Scientist: How does the starting design sit? It is a nanobody against bacterial peptide deformylase, with both chains numbered sequentially rather than by an antibody scheme.

Target: MKEPLPMINPTIISHLDETEKGWEGCLSVPGIRGQVPRYREIEVEYGDRHGNIHRQVFTDFVARIVQHEADHLNGIVFVDRVETTRDLVTEQEYQKLISVD

Starting design: QVQLQESGGGLVQAGGSLRLSCAASGSIFPYSIIGWYRQAPGKEREFVAGINPDGSTYYADSVKGRFTISRDNAKNTVYLQMNSLKPEDTAVYYCAVIVFTIKNGGIKLLIFKYYWGQGTQVTVSS

Predicted complex (target, then binder):
């Protein structure tokens, strides 16, 4: 699929209760990674450029990304979403953690 | 205007390994997210593994511990190392580039596009 999917004023309107922690980072928080809980399935309501309202379900990998990026639209970063500061690591520690597998 | 070419598929015995490659041509957006998906005959296309621009990786439960996604930015290429292959891993494997752009002003905008490769067949015999 080559067409872009613009979502105007996207809002997560529902989700499953199940979450999964996963490693996140972003350029606005350099040198830090966190284990961030995200819903495994979300439903997003948004407008298109013609004013029509759509709802779309996202799961797993893309659900995590959409939640991460929707937070940025609201001034929220992944650090704000960790359950505890023990879930944050430096980039150096992150690399050690993934290399022992 | 991203073109994707998968390679590295083939026939392998159960327990064996394969390494898939996805070479991207054209421009790679700084926030490109790259994923591997697979589709067995008569089934829906399912997520396998993904990698963010920052290097964070994600795996479907069915492949965790067996598959490893990685990227080589100098070659504009993403790899999927598949170890301990099982007959249920038999599928056409597709790579996808997902580009996200956000704009925040009076109107909040999240734009994303999917670009799909043509797929490469992986067949795991018992």
């Amino acid at each position: 699929m080559k067409e872009p999917l613009p979502m105007i004023n996207p809002t997560i309107i529902s989700h499953l209760d199940e979450t999964e922690k996963g490693w996140e980072g972003c350029l606005s928080v350099p040198g830090i990674r966190g284990q961030v809980p995200r819903y495994r399935e979300i439903e997003v309501e948004y407008g298109d450029r013609h004013g029509n309202i759509h709802r779309q379900v996202f799961t797993d990998f893309v659900a995590r990304i959409v939640q991460h990026e929707a937070d940025h639209l609201n001034g929220i970063v992944f650090v704000d979403r960790v359950e505890t500061t023990r879930d944050l690591v430096t980039e150096q520690e992150y690399q050690k953690l993934i290399s022992v597998d | 205007q991203v073109q994707l070419q998968e390679s590295g598929g083939g026939l392998v015995q159960a327990g064996g390994s394969l390494r898939l490659s996805c070479a991207a041509s054209g421009s790679i957006f700084p926030y490109s997210i790259i994923g591997w998906y697979r589709q067995a005959p008569g089934k829906e296309r399912e997520f396998v593994a993904g990698i963010n621009p920052d290097g964070s990786t994600y795996y479907a439960d069915s492949v965790k511990g067996r598959f490893t996604i990685s990227r080589d930015n100098a070659k504009n290429t993403v790899y999927l190392q598949m170890n301990s292959l099982k007959p249920e891993d038999t599928a056409v494997y597709y790579c996808a580039v997902i580009v996200f752009t956000i704009k925040n002003g009076g109107i909040k905008l999240l734009i994303f596009k999917y670009y799909w490769g043509q797929g490469t067949q992986v067949t795991v015999s018992s």

Colleague: All structures and outcomes here come from computation, not experiment. The binder's CDR3 pairs backbone to backbone with target Leu5, Met7 and Asn9, and lays hydrophobic side chains on the helical stretch from Ile65 to Leu73. CDR2 meets target Trp23 and Arg33, while binder Ile33 and Phe47 rest against target Phe61.

Scientist: In the first round, gain, loss or no change from the binder substitutions Ser56→Ile, Tyr58→Gln and Lys108→Glu?

Colleague: A large predicted loss, with no reliable pose. Ser56 and Lys108 normally hydrogen-bond to target Arg33 and Asn74, respectively. Isoleucine lacks serine's hydroxyl, and glutamate reverses lysine's charge; either could matter.

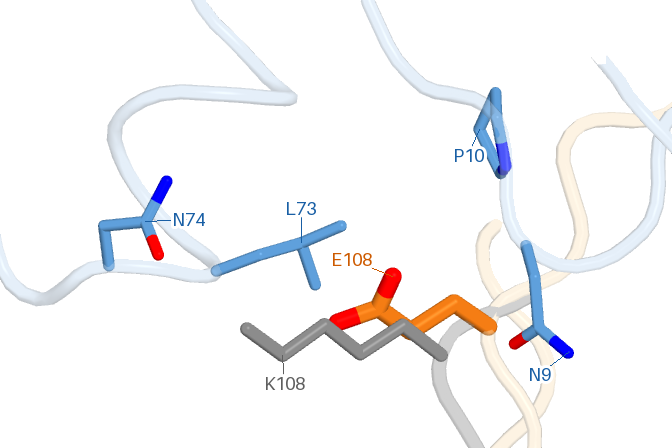
Lys108→Glu near target Asn9, Leu73 and Asn74, with the old side chain gray, the new orange and the target blue. These views use one predicted model apiece and draw its polar contacts as dashes; the description keeps to bonds found in a majority of the models.

Scientist: Would a variant with Thr57→Ile and Lys108→Arg lose grip?

Colleague: Yes, its predicted grip loosens. Position 57 still only grazes target Tyr94, and arginine keeps lysine's partners, target Asn9, Leu73 and Asn74. The contacts don't explain the drop.

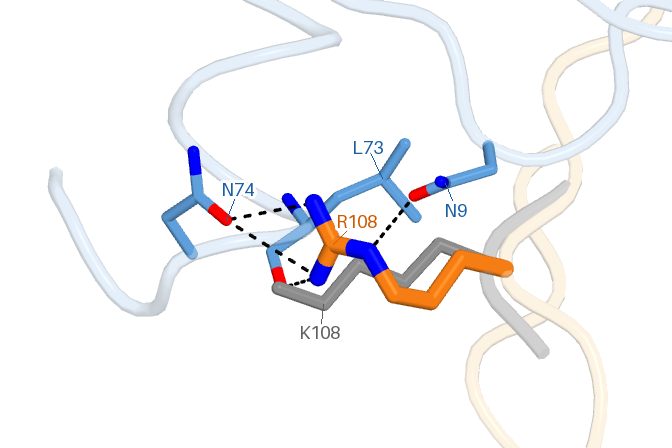
Lys108→Arg beside target Asn9, Leu73 and Asn74.

Scientist: What would you expect from Lys108→Ile, Leu109→Val and Tyr114→Phe?

Colleague: Expect much weaker binding; no convincing pose emerges. Isoleucine cannot supply lysine's side-chain hydrogen bonding, and valine has less reach than the leucine lying on target Ile8.

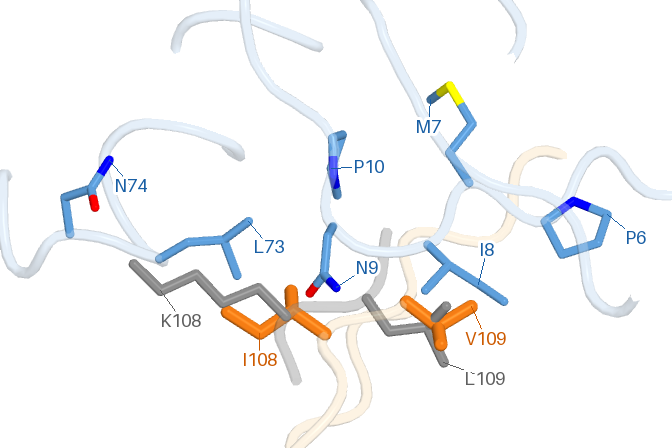
Lys108→Ile and Leu109→Val near target Ile8, Asn9 and Asn74.

Scientist: Do Ser56→Gly, Phe112→Ser and Tyr114→Asp strengthen, weaken or preserve binding?

Colleague: They weaken it greatly, by this estimate, leaving the pose uncertain. Phe112's ring covers target Leu5, Met7 and Phe58, a greasy patch that serine probably cannot fill. Glycine also removes the hydroxyl that bonds to target Arg33.

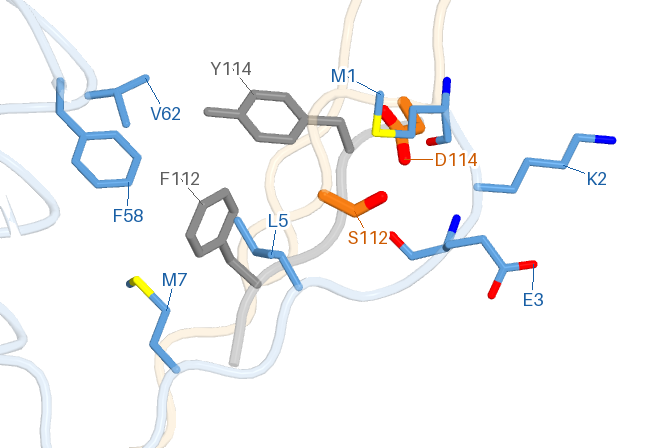
Phe112→Ser and Tyr114→Asp, laid onto the parent's pose, near target Leu5, Met7 and Phe58.

Scientist: Would Ile33→Phe, Phe100→Tyr and Leu110→Phe beat the parent sequence, our best so far?

Colleague: Probably not; the prediction falls short. Tyr100 hydrogen-bonds to target Glu69, and Phe110 spreads onto Pro10, Val66, Ala70 and Leu73. But binder Phe112 leaves target Leu5 and Phe58, so the added bulk may displace a neighbor.

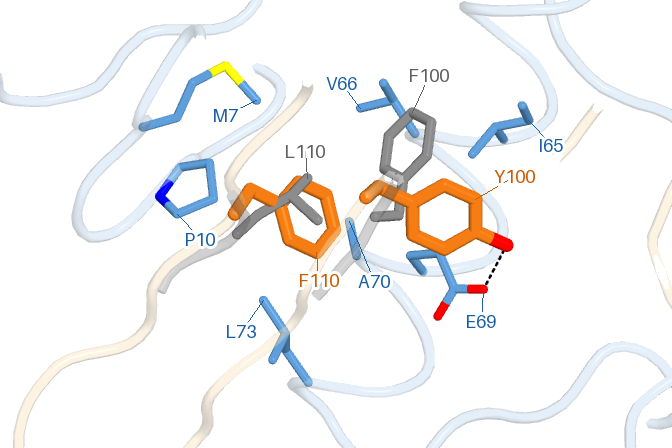
Leu110→Phe and Phe100→Tyr around target Met7, Val66 and Glu69.

Scientist: Gain, loss or no change from Asn104→Pro, Lys113→Ile and Tyr114→Glu?

Colleague: A large computed loss. Ile113 still touches target Pro4, but proline gives up Asn104's packing and hydrogen bond with target Leu73. It has no hydrogen-bond donor and may also bend the loop unfavorably.

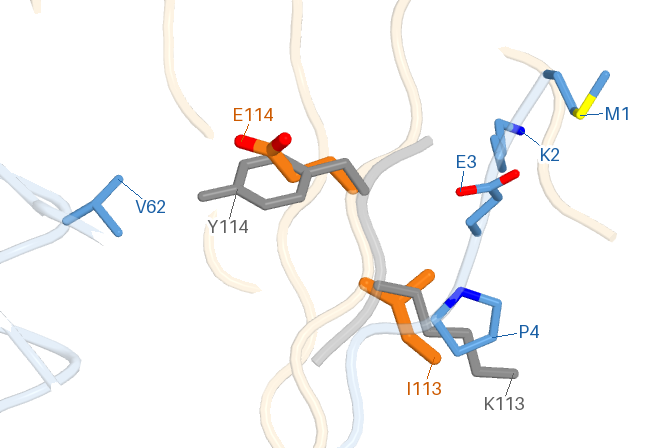
Lys113→Ile and Tyr114→Glu beside target Lys2 and Pro4.

Scientist: Would Tyr31→Met, Ile33→Leu and Tyr115→Asp loosen the grip?

Colleague: Yes, in the model. Positions 31 and 115 make no lasting target contact either way. Leu33 keeps target Ile65 but loses Phe61, suggesting that shape matters even between similar hydrophobic residues.

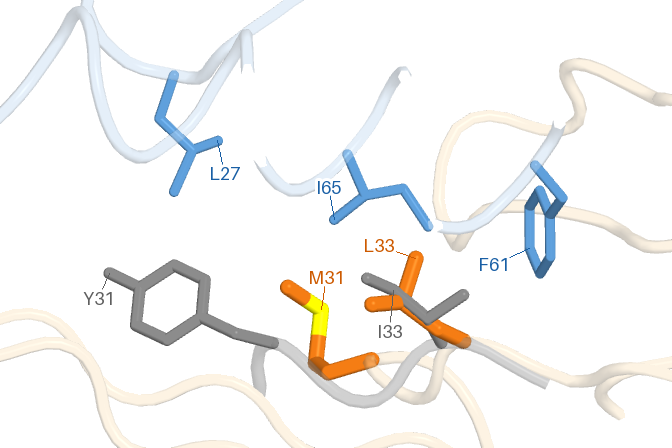
Ile33→Leu and Tyr31→Met with target Phe61 and Ile65.

Scientist: What should we expect with Gly50→Asn, Ile102→Ala and Leu110→Tyr?

Colleague: Expect far weaker binding, with no dependable pose. Alanine removes most of the side chain covering target His72 and Leu73. Asparagine might crowd target Phe61, and tyrosine might crowd Met7 and Glu69.

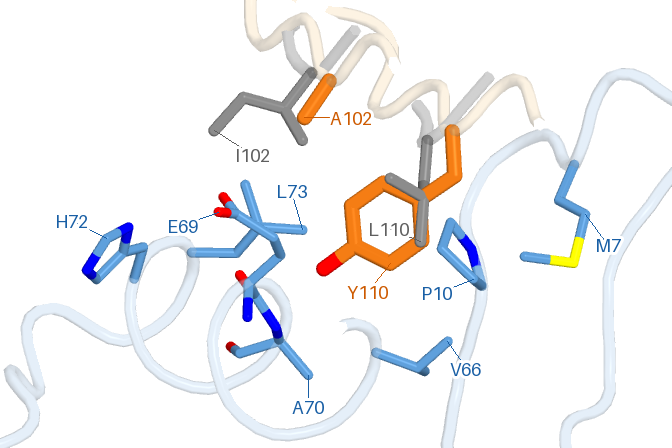
Leu110→Tyr and Ile102→Ala near target Met7, Glu69, His72 and Leu73.

Scientist: What is your best estimate for Thr57→Ile, Tyr58→Asn and Ile111→Thr?

Colleague: They strengthen binding, by this estimate, giving a new parent sequence. Asn58 keeps tyrosine's hydrogen bond to the backbone of target Trp23, but packs against Gly22 and Trp23 instead of Phe61 and Arg64. Ile57's backbone now bonds to target Tyr94, and Thr111 stays on Pro6. Thr57→Ile also appeared in a losing round, so context probably matters.

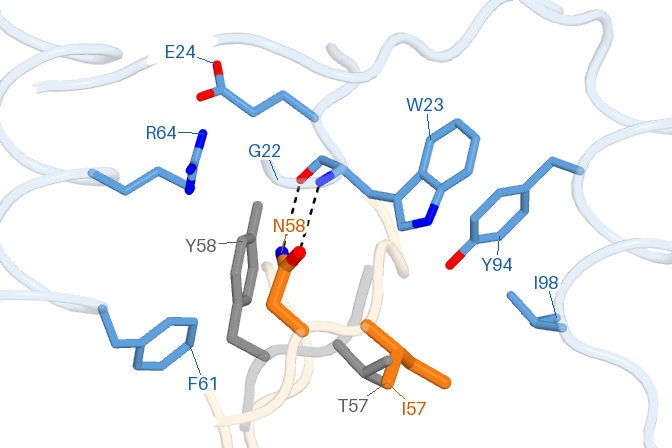
Tyr58→Asn and Thr57→Ile beside target Gly22, Trp23 and Tyr94.

Scientist: Would Ile34→Val, Lys113→Arg and Tyr114→Val outdo that parent sequence?

Colleague: Most likely, yes, and they carry forward. Where lysine rested on target Glu3, arginine also reaches Pro4 and hydrogen-bonds to Lys2's backbone. Binder Ile98 gains target Phe61, which Val34 only brushes. Together these may outweigh losses such as Tyr114's packing on target Met1 and Val62.

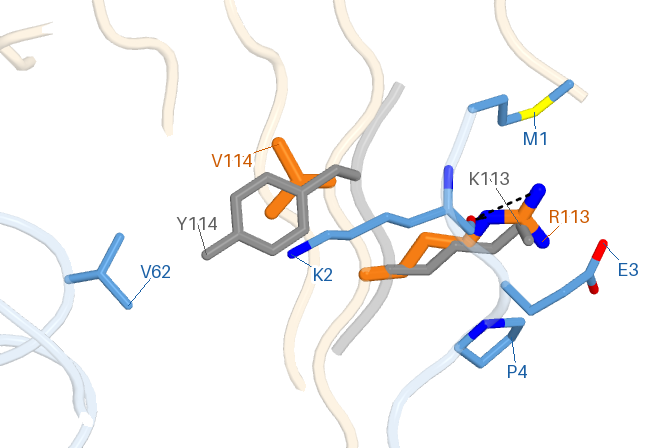
Lys113→Arg and Tyr114→Val along target Met1 to Pro4, with Val62.

Scientist: Gain, loss or no change from Phe100→Ile and Val114→Asn?

Colleague: A predicted gain, so both enter the parent sequence. Ile100 covers target Ile65 and Glu69 as phenylalanine did, while Asn114 remains peripheral. Binder Ile102 regains target Leu73, lost in the previous round, and binder Gln1 meets target Met1. The smaller residue at 100 may let the loop settle.

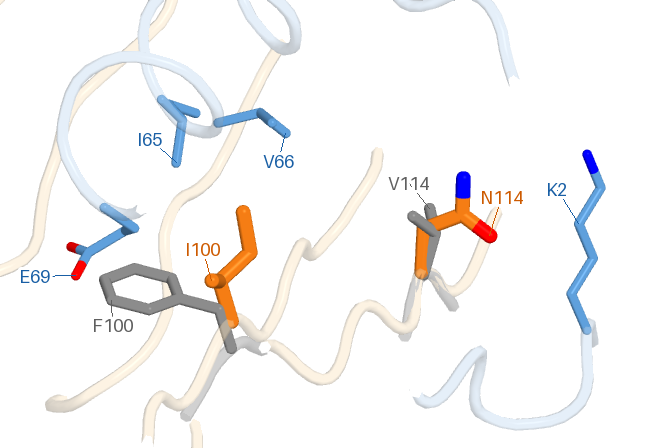
Phe100→Ile and Val114→Asn with target Lys2, Ile65 and Glu69.

Scientist: Would the binder lose grip with Asn52→Asp, Ile102→Val and Lys108→Arg?

Colleague: Yes, the modelled grip loosens. Position 52 stays marginal. The shorter Val102 trades target His72 for Glu69, and Arg108 drops a hydrogen bond to Asn9. Both rounds with Arg108 fall short, though it never appears alone.

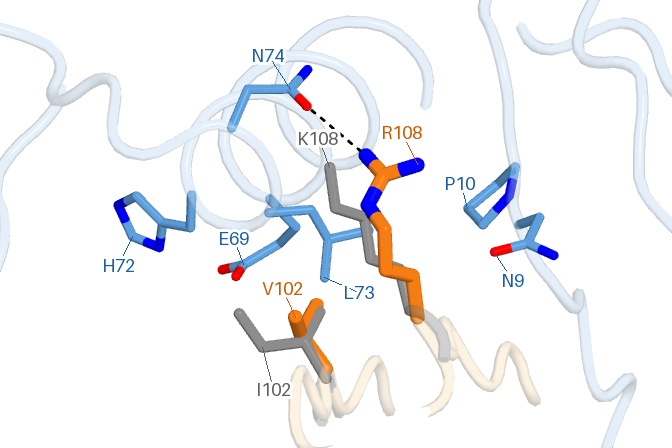
Lys108→Arg and Ile102→Val near target Asn9, His72 and Leu73.

Scientist: What would you expect of Gly55→Asp, Ser56→Lys and Leu110→Ile?

Colleague: Expect much weaker binding, in a shifted pose. Asp55 packs against target Tyr94 and Ile98, but Lys56 abandons Trp23 and Arg33, perhaps repelled by the arginine's charge. Ile110 swaps packing on target Met7 and Glu69 for Pro10.

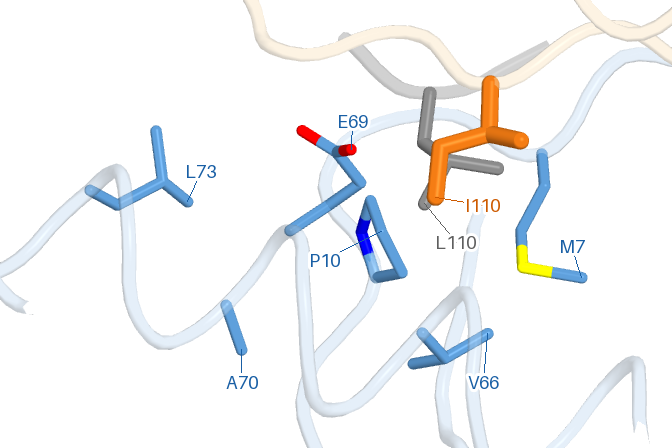
Leu110→Ile among target Met7, Pro10 and Glu69.

Scientist: Do Ser56→Ile, Ile107→Leu and Leu110→His strengthen, weaken or preserve binding?

Colleague: They weaken it sharply, by this estimate, and no credible pose remains. Again the hydroxyl that bonds to target Arg33 is gone, and histidine brings a polar ring where leucine lay against target Met7.

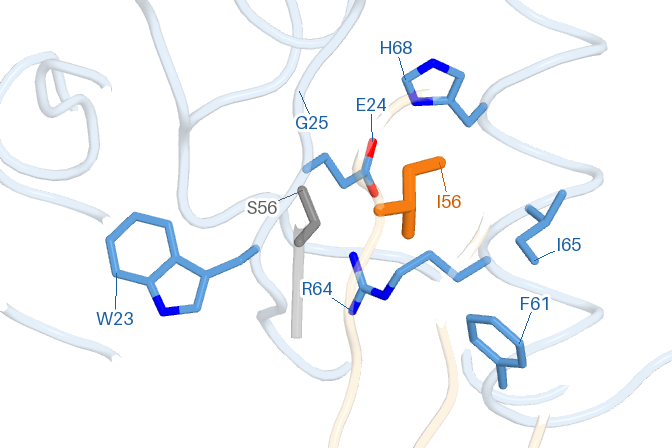
Ser56→Ile near target Trp23, Glu24 and Gly25.

Scientist: Would Ile57→Trp, Ile102→Tyr and Leu110→Phe beat the parent sequence?

Colleague: Probably not; they are predicted to fall far short. Tyr102 hydrogen-bonds to target Glu69 and His72, Phe110 spreads widely again, and Trp57 trades its bond to Tyr94 for packing on Trp23 and Ile98. Yet binder Asn104 loses target Leu73, and Asn58 stops packing on Trp23. The rings seem to gain contacts at their neighbors' expense.

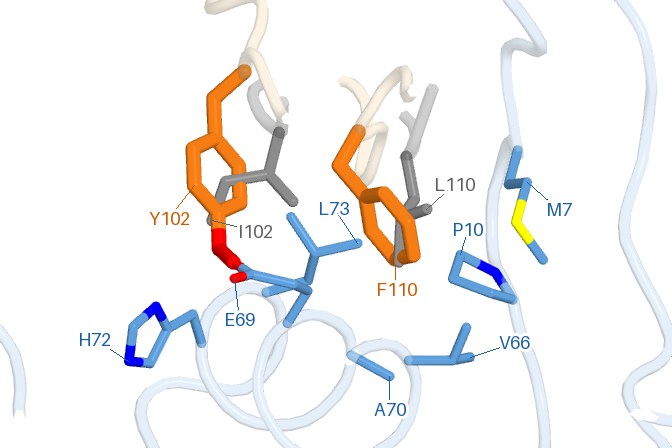
Leu110→Phe and Ile102→Tyr against target Met7, Glu69, His72 and Leu73.

Scientist: Gain, loss or no change from Gly50→Ala, Leu109→Met and Tyr115→Phe?

Colleague: A large predicted loss. Ala50 now presses on target Phe61, while Met109 keeps Ile8 but loses Pro6. Such modest changes don't readily explain so steep a fall.

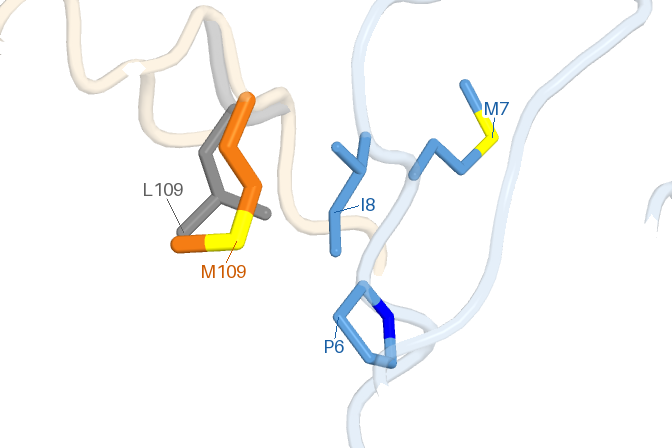
Leu109→Met beside target Pro6, Met7 and Ile8.

Scientist: Would Pro30→Ser, Asn104→Pro and Phe112→Arg cost the binder its grip?

Colleague: Yes, the computed grip loosens greatly, and the pose becomes unreliable. Arginine would put a charge where Phe112 now meets hydrophobic target Phe58 and Val62, and proline again removes the donor to Leu73's backbone.

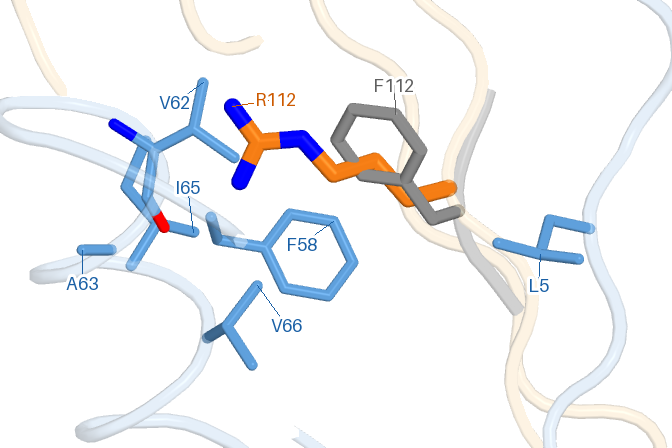
Phe112→Arg, laid onto the parent's pose, near target Leu5, Phe58 and Val62.

Scientist: What would you expect from Ile102→Val and Asn104→Arg?

Colleague: Expect weaker binding. Valine again loses target His72, and Arg104 bonds to that residue's backbone instead of Leu73's. The original pair may simply fit this helix end better.

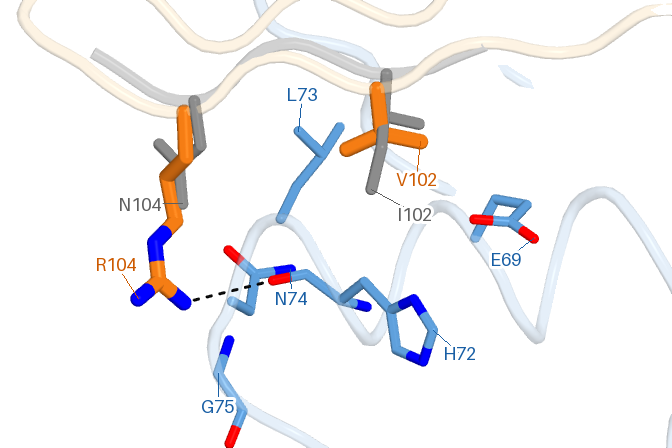
Asn104→Arg and Ile102→Val around target Glu69, His72 and Leu73.

Scientist: And your best estimate for Asp54→Ser, Asn104→Thr and Arg113→Val?

Colleague: They weaken binding, by this estimate. Ser54 still hydrogen-bonds to target Arg33 but cannot form aspartate's salt bridge. Thr104 and Val113 keep their packing while losing hydrogen bonds to the backbones of target Leu73 and Lys2, respectively. Any of these could contribute.

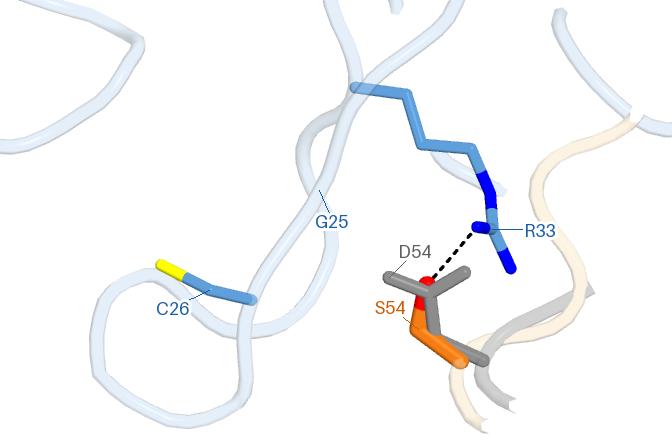
Asp54→Ser with target Gly25, Cys26 and Arg33.

Scientist: Which design comes out best overall?

Colleague: The parent sequence from round eleven, predicted to bind far better than the start, with a confident interface. It carries Ile34→Val, Thr57→Ile, Tyr58→Asn, Phe100→Ile, Ile111→Thr, Lys113→Arg and Tyr114→Asn.

Final design: QVQLQESGGGLVQAGGSLRLSCAASGSIFPYSIVGWYRQAPGKEREFVAGINPDGSINYADSVKGRFTISRDNAKNTVYLQMNSLKPEDTAVYYCAVIVITIKNGGIKLLTFRNYWGQGTQVTVSS

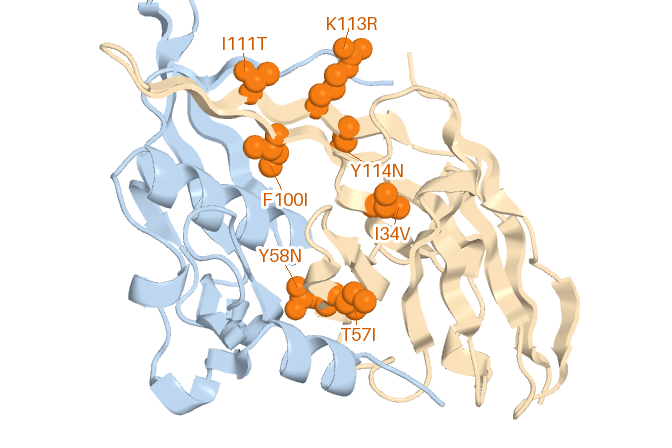
The whole final complex, target pale blue and binder pale orange, with side chains that differ from the start as orange spheres.

Scientist: So what does this target want from a binder?

Colleague: The predictions favor a CDR3 paired with the target's backbone at Leu5, Met7 and Asn9, carrying well-fitted hydrophobic side chains: Ile100 on target Ile65, Ile102 on His72 and Leu73, Leu109 on Pro6 and Ile8, Leu110 on Met7, and Phe112 on Phe58 and Val62. Binder Ile33 covers target Phe61.

Around these, they favor specific polar partners: Asp54 and a small Ser56 for target Arg33, and Asn58, Asn104 and Arg113 for the backbones of target Trp23, Leu73 and Lys2. Binder Lys108 suits target Asn9 and Asn74.

Because substitutions come in groups, individual effects remain inferences. Still, the predictions argue against replacing Ser56 or Lys108, shortening Ile102, putting proline at 104, making 112 polar, or adding rings at 102 or 110 just to touch more of the target.